# A Nanobody Against a LexA DNA-Binding Domain

The target is a protein from Hyphomicrobiales that contains a LexA repressor DNA-binding domain.

Target sequence: MTGGLTHQQADTLRFIQAFITESGGAGPSYDEIKDALGLASKSGVNRLLKALEERGRIRRLPHRARAIEIIRGV

Starting nanobody (VHH): QVQLQESGGGLVQAGGSLRLSCAASGRTSGIFAMGWYRQAPGKERELVATILSDGSIIYADSVRGRFTIARDNAKNTVYLQMNSLNPEDTAVYYCNAWKRGSSSNGASHYWGQGTQVTVSS

In silico complex, binder last:
């Protein structure tokens, strides 16, 4: 189920999806992702999100809080 | 609003097992993730395991294959079975829960008081 993702990348994606579903569409903040994954810093979060974005699994809107979206396959 | 009560910590020899429990009480509707974090003296708190409302499970790589998380939804209780313990697992283990908020406010998360796990060599 990793689909070419590391375990940490796959876990990040699963958390984001669950958060968006339960929040009614809003994505988690970087701090919320950091806390959920147990990461030491937001730079680690950004690296994970960049990897997911490069693999076409998420989209991020610059300058907007909670602007992480899951890209669903067609 | 949500209270989390951990139990099951203690002292165990290396190679041994422990089972932690965490019961959620209070306003528990909307909880969508429950799990465990740990903090050793002088270290940052780190994820151990989380179970999500869709049944998917997140494990830290350091515990994968040794620890198992399970949830009893009827009791709002999560369990952590810890096998093949080693001294590096020594830490205070905290239960954590994420509860949905309003759509624009994201979610809230709650922590238990922690339970000490000590693994002697």
């Amino acid at each position: 189920m990793t689909g070419g993702l590391t375990h940490q990348q796959a876990d990040t994606l699963r958390f984001i999806q669950a958060f968006i579903t339960e929040s009614g569409g809003a994505g988690p903040s970087y701090d919320e992702i950091k806390d959920a994954l147990g990461l030491a810093s937001k730079s680690g979060v950004n690296r994970l999100l960049k990897a997911l974005e490069e693999r076409g699994r998420i989209r991020r809107l610059p300058h907007r809080a909670r602007a992480i979206e899951i890209i669903r396959g067609v | 609003q949500v209270q989390l009560q951990e139990s099951g910590g203690g002292l165990v020899q290396a190679g041994g097992s422990l089972r932690l429990s965490c019961a959620a009480s209070g306003r528990t509707s909307g909880i969508f993730a429950m799990g465990w974090y740990r903090q050793a003296p002088g270290k940052e708190r780190e994820l151990v395991a989380t179970i999500l409302s869709d049944g998917s499970i997140i494990y830290a790589d350091s515990v994968r294959g040794r620890f198992t998380i399970a949830r009893d939804n009827a009791k709002n209780t999560v369990y952590l079975q810890m096998n093949s313990l080693n001294p590096e697992d020594t830490a205070v283990y905290y239960c954590n829960a994420w509860k949905r908020g309003s759509s624009s406010n994201g979610a809230s998360h709650y922590w238990g008081q922690g339970t000490q796990v000590t693994v002697s060599s």

The site is mostly helical. One stretch of the target presents H7, D11, R14, F15, A18, F19, E22 and S23, and another presents E32, D35, A36 and L37, while loops contribute A26, G38, A40 and R66. Numbering is sequential along each chain rather than by an antibody scheme. From here on, target residues are labelled as such, and all others belong to the binder.

Each trial alters the best design so far, called the baseline. All structures and outcomes are predictions from a model, untested by experiment.

## CDR3 and the target's charged residues

Trial 1 makes the swap R100K in CDR3, where arginine lies against target E22 and forms a salt bridge with it. Predicted binding is essentially unchanged. Lysine keeps the packing but loses the salt bridge, which suggests that this ion pair contributes little in the starting design. Neutral swaps are not carried forward, so R100 stays.

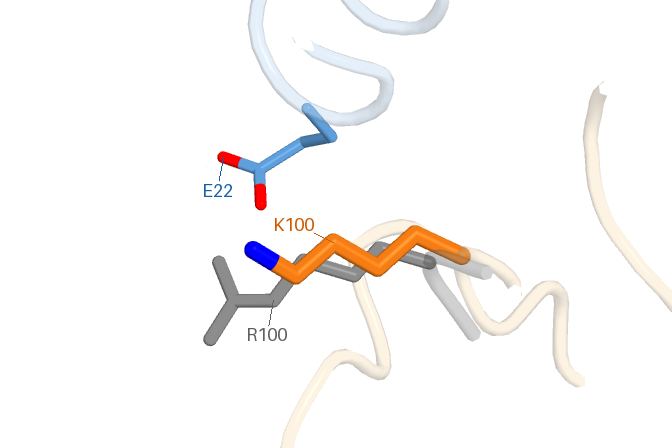
R100K beside target E22, with the old side chain in gray, the new one in orange and the target in blue. Only one of the repeated predictions is pictured each time, with dashes for its possible hydrogen bonds; a bond that most other predictions lack is treated as absent in the text.

In trial 2, A107D replaces a CDR3 alanine that rests on target F19. The swap is predicted to be neutral. Aspartate still touches that ring and forms a salt bridge with target R66, but it also sits near the negative charge of target E32, so attraction and repulsion may cancel. In the framework, Y37 gains contact with target D35, while R64 loses a hydrogen bond to target H7.

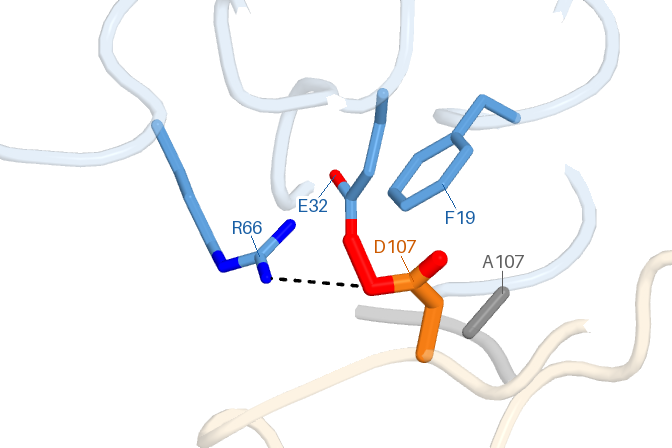
A107D with target F19, E32 and R66.

## CDR2 and the edge of CDR3

Trial 3 tests I58D at a CDR2 isoleucine that packs against target D11. The variant ranks worse, and the model cannot place it confidently on the target. A likely reason is that the swap removes nonpolar surface while setting one carboxylate beside another.

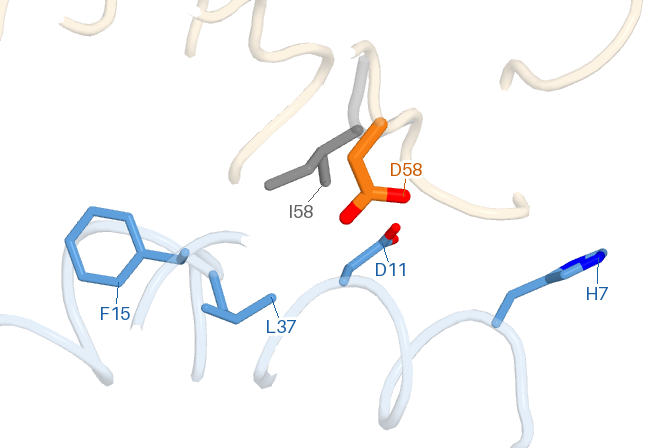
I58D laid onto the earlier design's pose, with target H7, D11, F15 and L37.

S104, in CDR3, only grazes target R66, and trial 4 swaps it as S104E. The ranking is about the same. Glutamate finds no lasting partner on the target, and R64 loses its hydrogen bond to target H7. An opposite charge nearby does not guarantee a salt bridge, perhaps because an exposed side chain is equally well served by water.

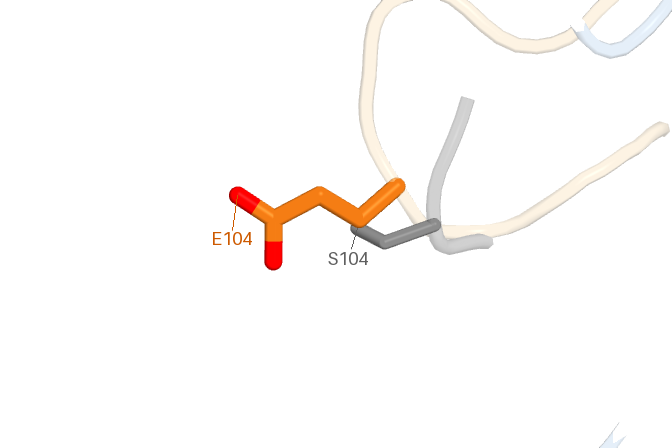
S104E, with no target residue close enough to be drawn.

Trial 5 uses R100D to reverse the charge of the residue paired with target E22. Predicted binding shows no real change. The short aspartate merely brushes target E22 and S23, so it may stay far enough away to escape much repulsion. Elsewhere, the packing of Y37 shifts from target A36 to target D35.

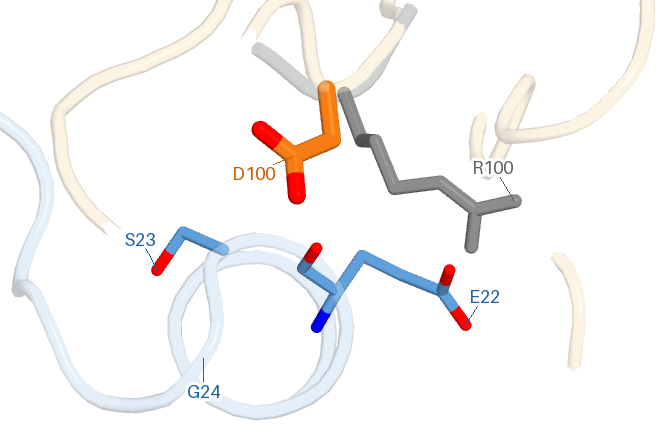
R100D near target E22, S23 and G24.

## The nonpolar face around target F15, A18 and F19

Trial 6 introduces L52S in CDR2, where leucine lies across target R14 and A18. Predicted binding is reduced, and no reliable binding pose emerges. Serine is probably too small and polar to cover an alanine methyl group and the hydrocarbon stem of an arginine.

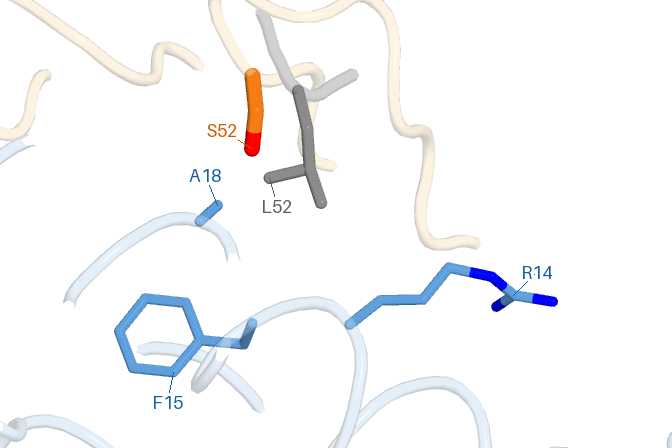
L52S with target R14, F15 and A18.

Trial 7 combines F32N and S102N. F32, in CDR1, contacts target A18, F19 and E22, whereas S102, in CDR3, has no consistent partner. By the model, this variant is less likely to bind, and its placement is uncertain. Loss of the aromatic ring is the more plausible cause, although the two swaps are not tested separately.

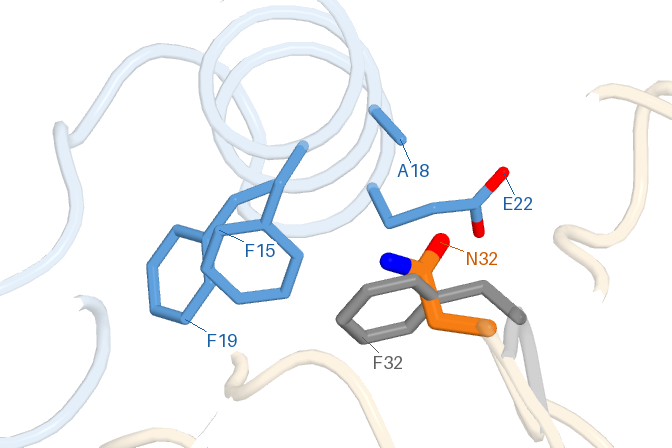
F32N laid onto the earlier design's pose, with target F15, A18, F19 and E22.

In trial 8, W98E replaces a CDR3 tryptophan that spans target F15, E32, D35 and A36. The swap is computed to be unfavorable, leaving no well-defined complex. Glutamate presumably cannot replace a broad ring that bridges both helical stretches, and it brings negative charge toward two acidic residues.

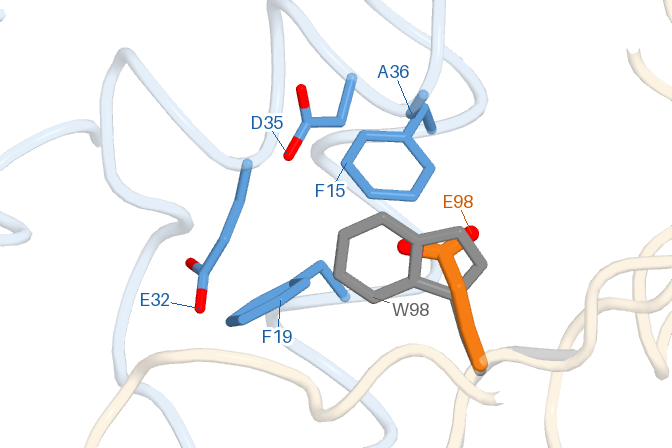
W98E laid onto the earlier design's pose, with target F15, F19, E32, D35 and A36.

## CDR3 beside target F19

Trial 9 makes the swap G106L at a CDR3 glycine in marginal contact with target F19 and R66. Predicted binding is improved, and this design becomes the baseline. Leucine packs against target F19, S23, A26 and R66. It appears to fill space that glycine leaves empty, extending the nonpolar interface without burying a new charge.

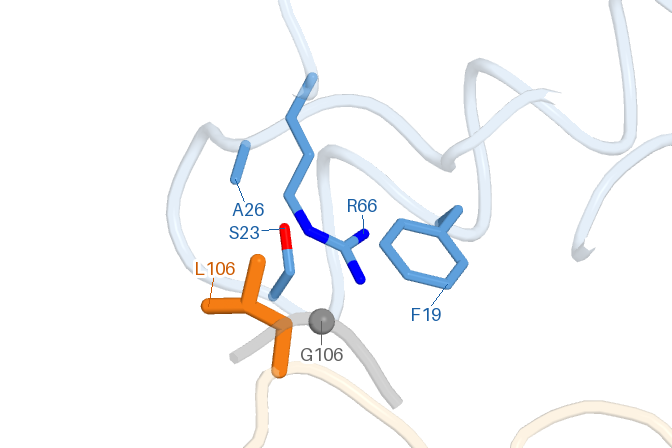
G106L among target F19, S23, A26 and R66.

Trial 10 repeats A107D, again replacing the alanine on target F19, now with L106 as its neighbor. This time the design ranks worse. Aspartate makes no stable contact, and L106 loses its packing against target F19 and A26. The framework contacts shift as in trial 2. The charge may pull the loop out of position, which would cost more now that the loop has leucine contacts to lose.

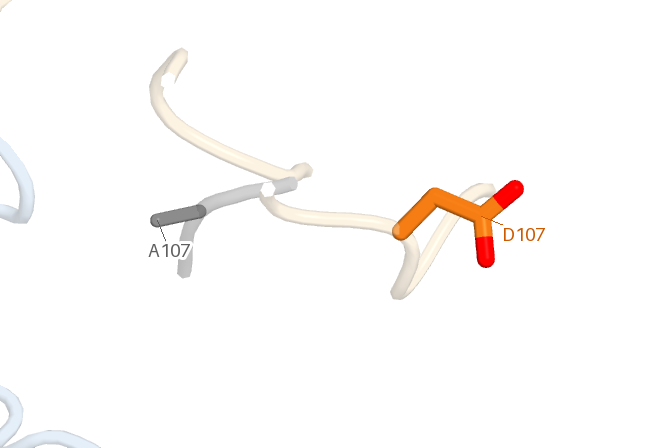
A107D with the old binder laid onto the new pose and no target residue close enough to be drawn.

In trial 11, R100N puts a neutral amide in place of the arginine paired with target E22. The swap is predicted to be deleterious. Asparagine still touches target E22, without a salt bridge, and L106 loses contact with target F19. Since lysine and aspartate gave up the same bridge at no evident cost, disturbed packing at L106 may be the better explanation. Tolerance on one baseline need not transfer to another.

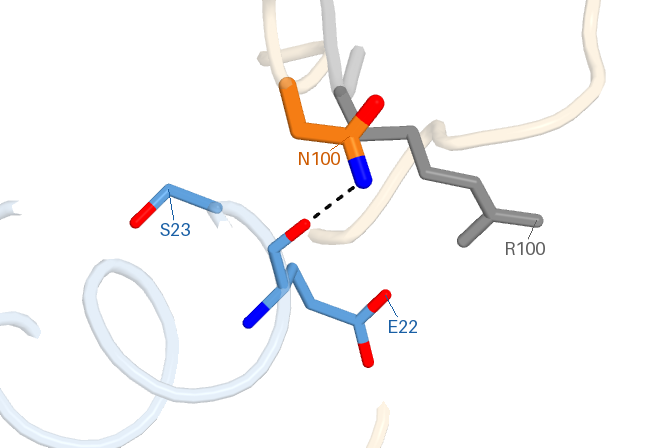
R100N beside target E22 and S23.

## The CDR loops around target E22

Trial 12 pairs F32W with L106V. The phenylalanine sits on target A18, F19 and E22, and the leucine on target F19, S23, A26 and R66. The pair ranks better, so both swaps enter the baseline. Tryptophan keeps the old contacts and also reaches target F15, while valine retains all of leucine's except target S23. A larger ring may cover the helix more fully, but neither swap can be credited alone.

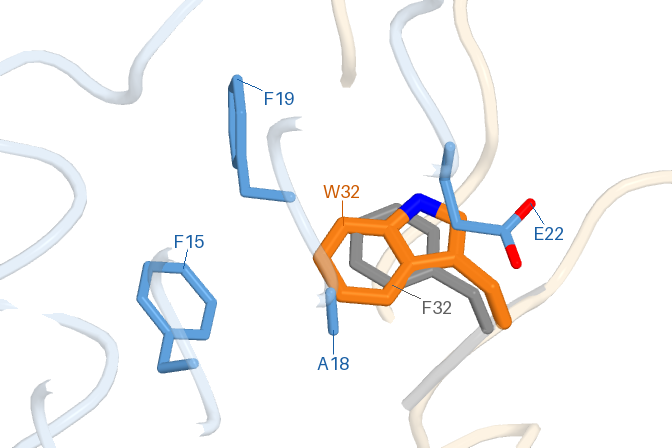
F32W with target F15, A18, F19 and E22.

Trial 13 applies S53A and R100Y to two partners of target E22: a CDR2 serine that hydrogen-bonds to it and the arginine that forms the salt bridge. Predicted binding is sharply reduced, and the model settles on no trustworthy pose. Removing both interactions may leave the carboxylate poorly compensated, or the tyrosine ring may not fit. The trial cannot distinguish these possibilities.

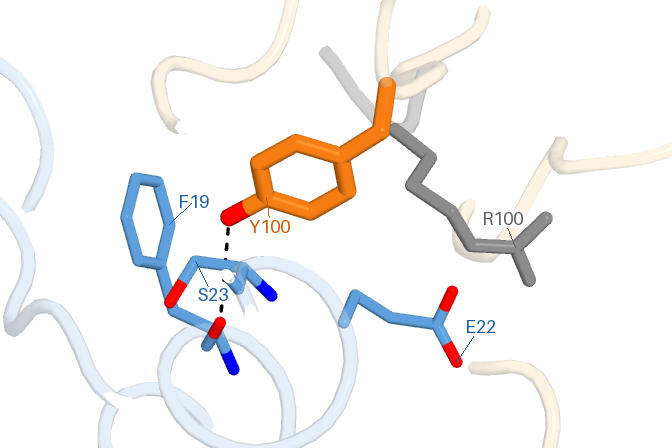
R100Y with target F19, E22 and S23.

## CDR2 along target D11 and R14

In trial 14, L52Q replaces the leucine on target R14 and A18. The variant ranks far worse and cannot be positioned with confidence. Glutamine is much closer to leucine in size than serine is, so the two results together point to a need for nonpolar character.

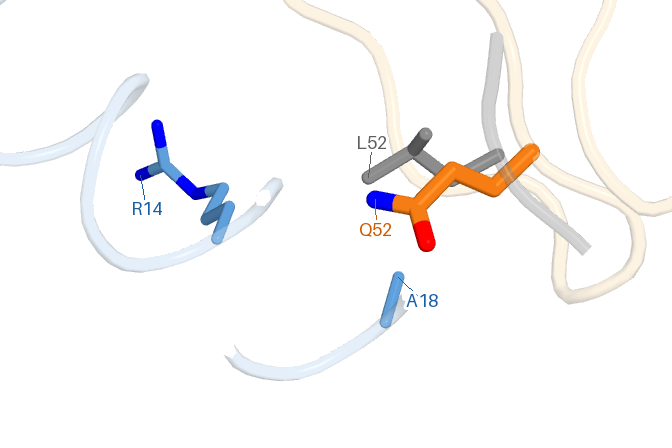
L52Q laid onto the earlier design's pose, with target R14 and A18.

Trial 15 tests Y59A at a CDR2 tyrosine that makes only glancing contact with target D11. Predicted binding is greatly improved, and A59 joins the baseline. Its backbone now hydrogen-bonds to target D11. New packing also appears along the loop, between L52 and target F15, S53 and target E22, and I58 and target R14. Removing the bulky ring probably lets CDR2 settle closer to the helix, so that the gain comes through the backbone and neighboring residues.

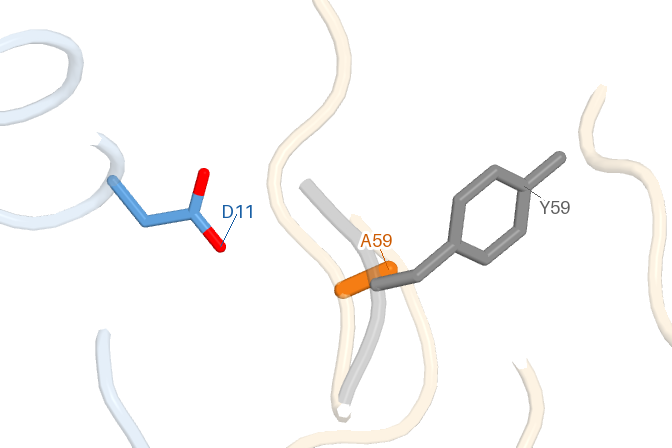
Y59A beside target D11.

L52 now contacts target R14, F15 and A18, and trial 16 makes the swap L52D. By the model, the variant is far less likely to bind, and it has no dependable pose. Although aspartate could in principle pair with target R14, the cost of burying a charge and losing nonpolar contact seems to dominate.

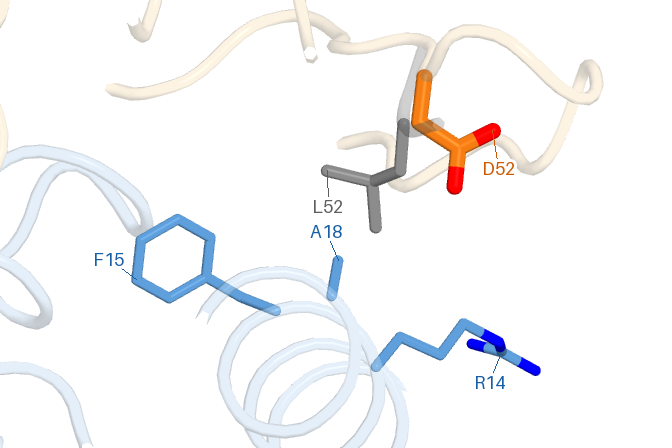
L52D laid onto the earlier design's pose, with target R14, F15 and A18.

Trial 17 tries L52F at the same leucine, with the same partners. The swap is predicted to be neutral, so leucine stays. Phenylalanine preserves the packing against target R14, F15 and A18, although S53 no longer packs against target E22. Taken with the serine, glutamine and aspartate variants, this suggests that hydrophobicity matters more here than exact shape.

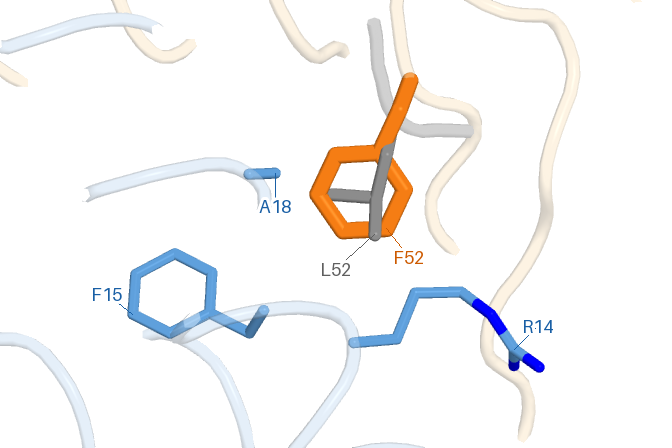
L52F with target R14, F15 and A18.

In trial 18, S56F replaces a CDR2 serine that lightly touches target R14. The change is computed to be unfavorable. The ring does pack against target R14, D54 gains a salt bridge to that arginine, and I58 reaches target F15. However, L52 loses contact with target F15 and A18, and S53 loses its hydrogen bond to target E22. The new interactions apparently displace more valuable ones.

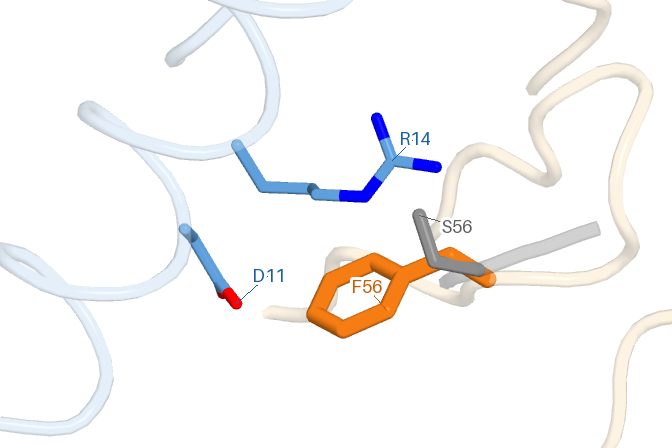
S56F near target D11 and R14.

## CDR3 beside target S23

Trial 19 makes the swap A107S, adding a hydroxyl to the alanine that rests on target F19. Predicted binding is about the same, and the baseline keeps A107. Serine maintains that contact and hydrogen-bonds to target S23 through both side chain and backbone, while V106 loses contact with target A26. The new bonds may do little more than replace bonds to water, or the lost packing may offset them.

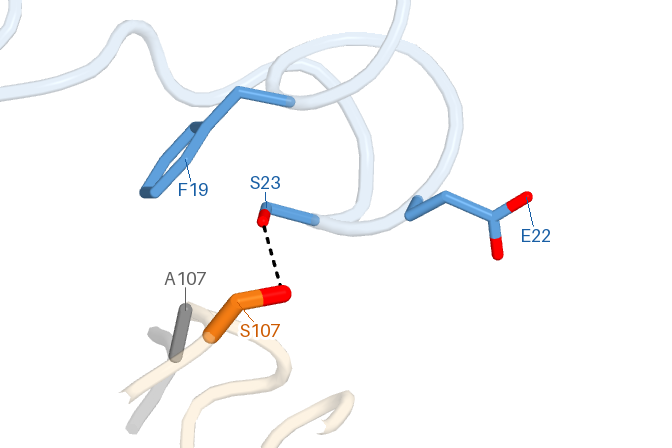
A107S with target F19, E22 and S23.

## What this target wants from a binder

The best design is the one from trial 15, carrying F32W, Y59A and G106V relative to the start. It ranks far better than the starting nanobody, and its interface is predicted with confidence.

Final sequence: QVQLQESGGGLVQAGGSLRLSCAASGRTSGIWAMGWYRQAPGKERELVATILSDGSIIAADSVRGRFTIARDNAKNTVYLQMNSLNPEDTAVYYCNAWKRGSSSNVASHYWGQGTQVTVSS

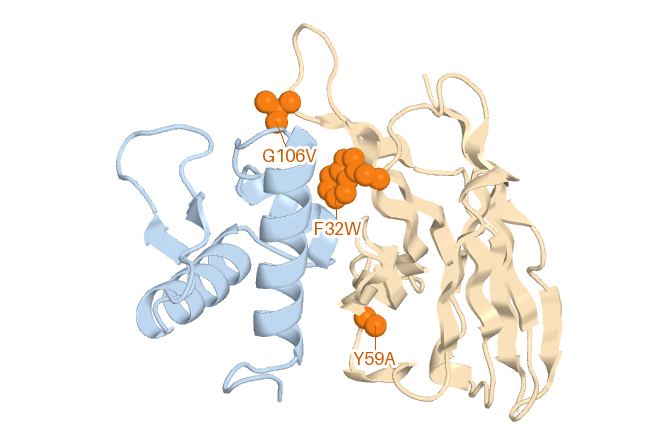
The whole final complex, with the target in pale blue, the binder in pale orange and side chains that differ from the start as orange spheres.

The predictions favor nonpolar coverage of target F15, A18 and F19 and their surroundings. That means large aromatic rings at binder positions 32 and 98, leucine or phenylalanine at 52, isoleucine at 58, and leucine or valine at 106. Small side chains suit two other places: alanine at 59, where the backbone meets target D11, and alanine or serine at 107.

Polar contacts border this core in the modelled complex. S53 and R100 engage target E22 and are best retained together. H109 hydrogen-bonds to target D35, and the framework contributes Y37 at the backbone of target A36, D61 at target H7 and R64 at target D11, although no trial swaps these four residues.

The predictions disfavor polar replacements in the core, especially at 52, as well as acidic side chains at 58, at 98 and, with leucine at 106, at 107. They also discourage a bulky ring at 56. Added bulk appears to help where it fills an empty space, and to hurt where it dislodges the packing already in place.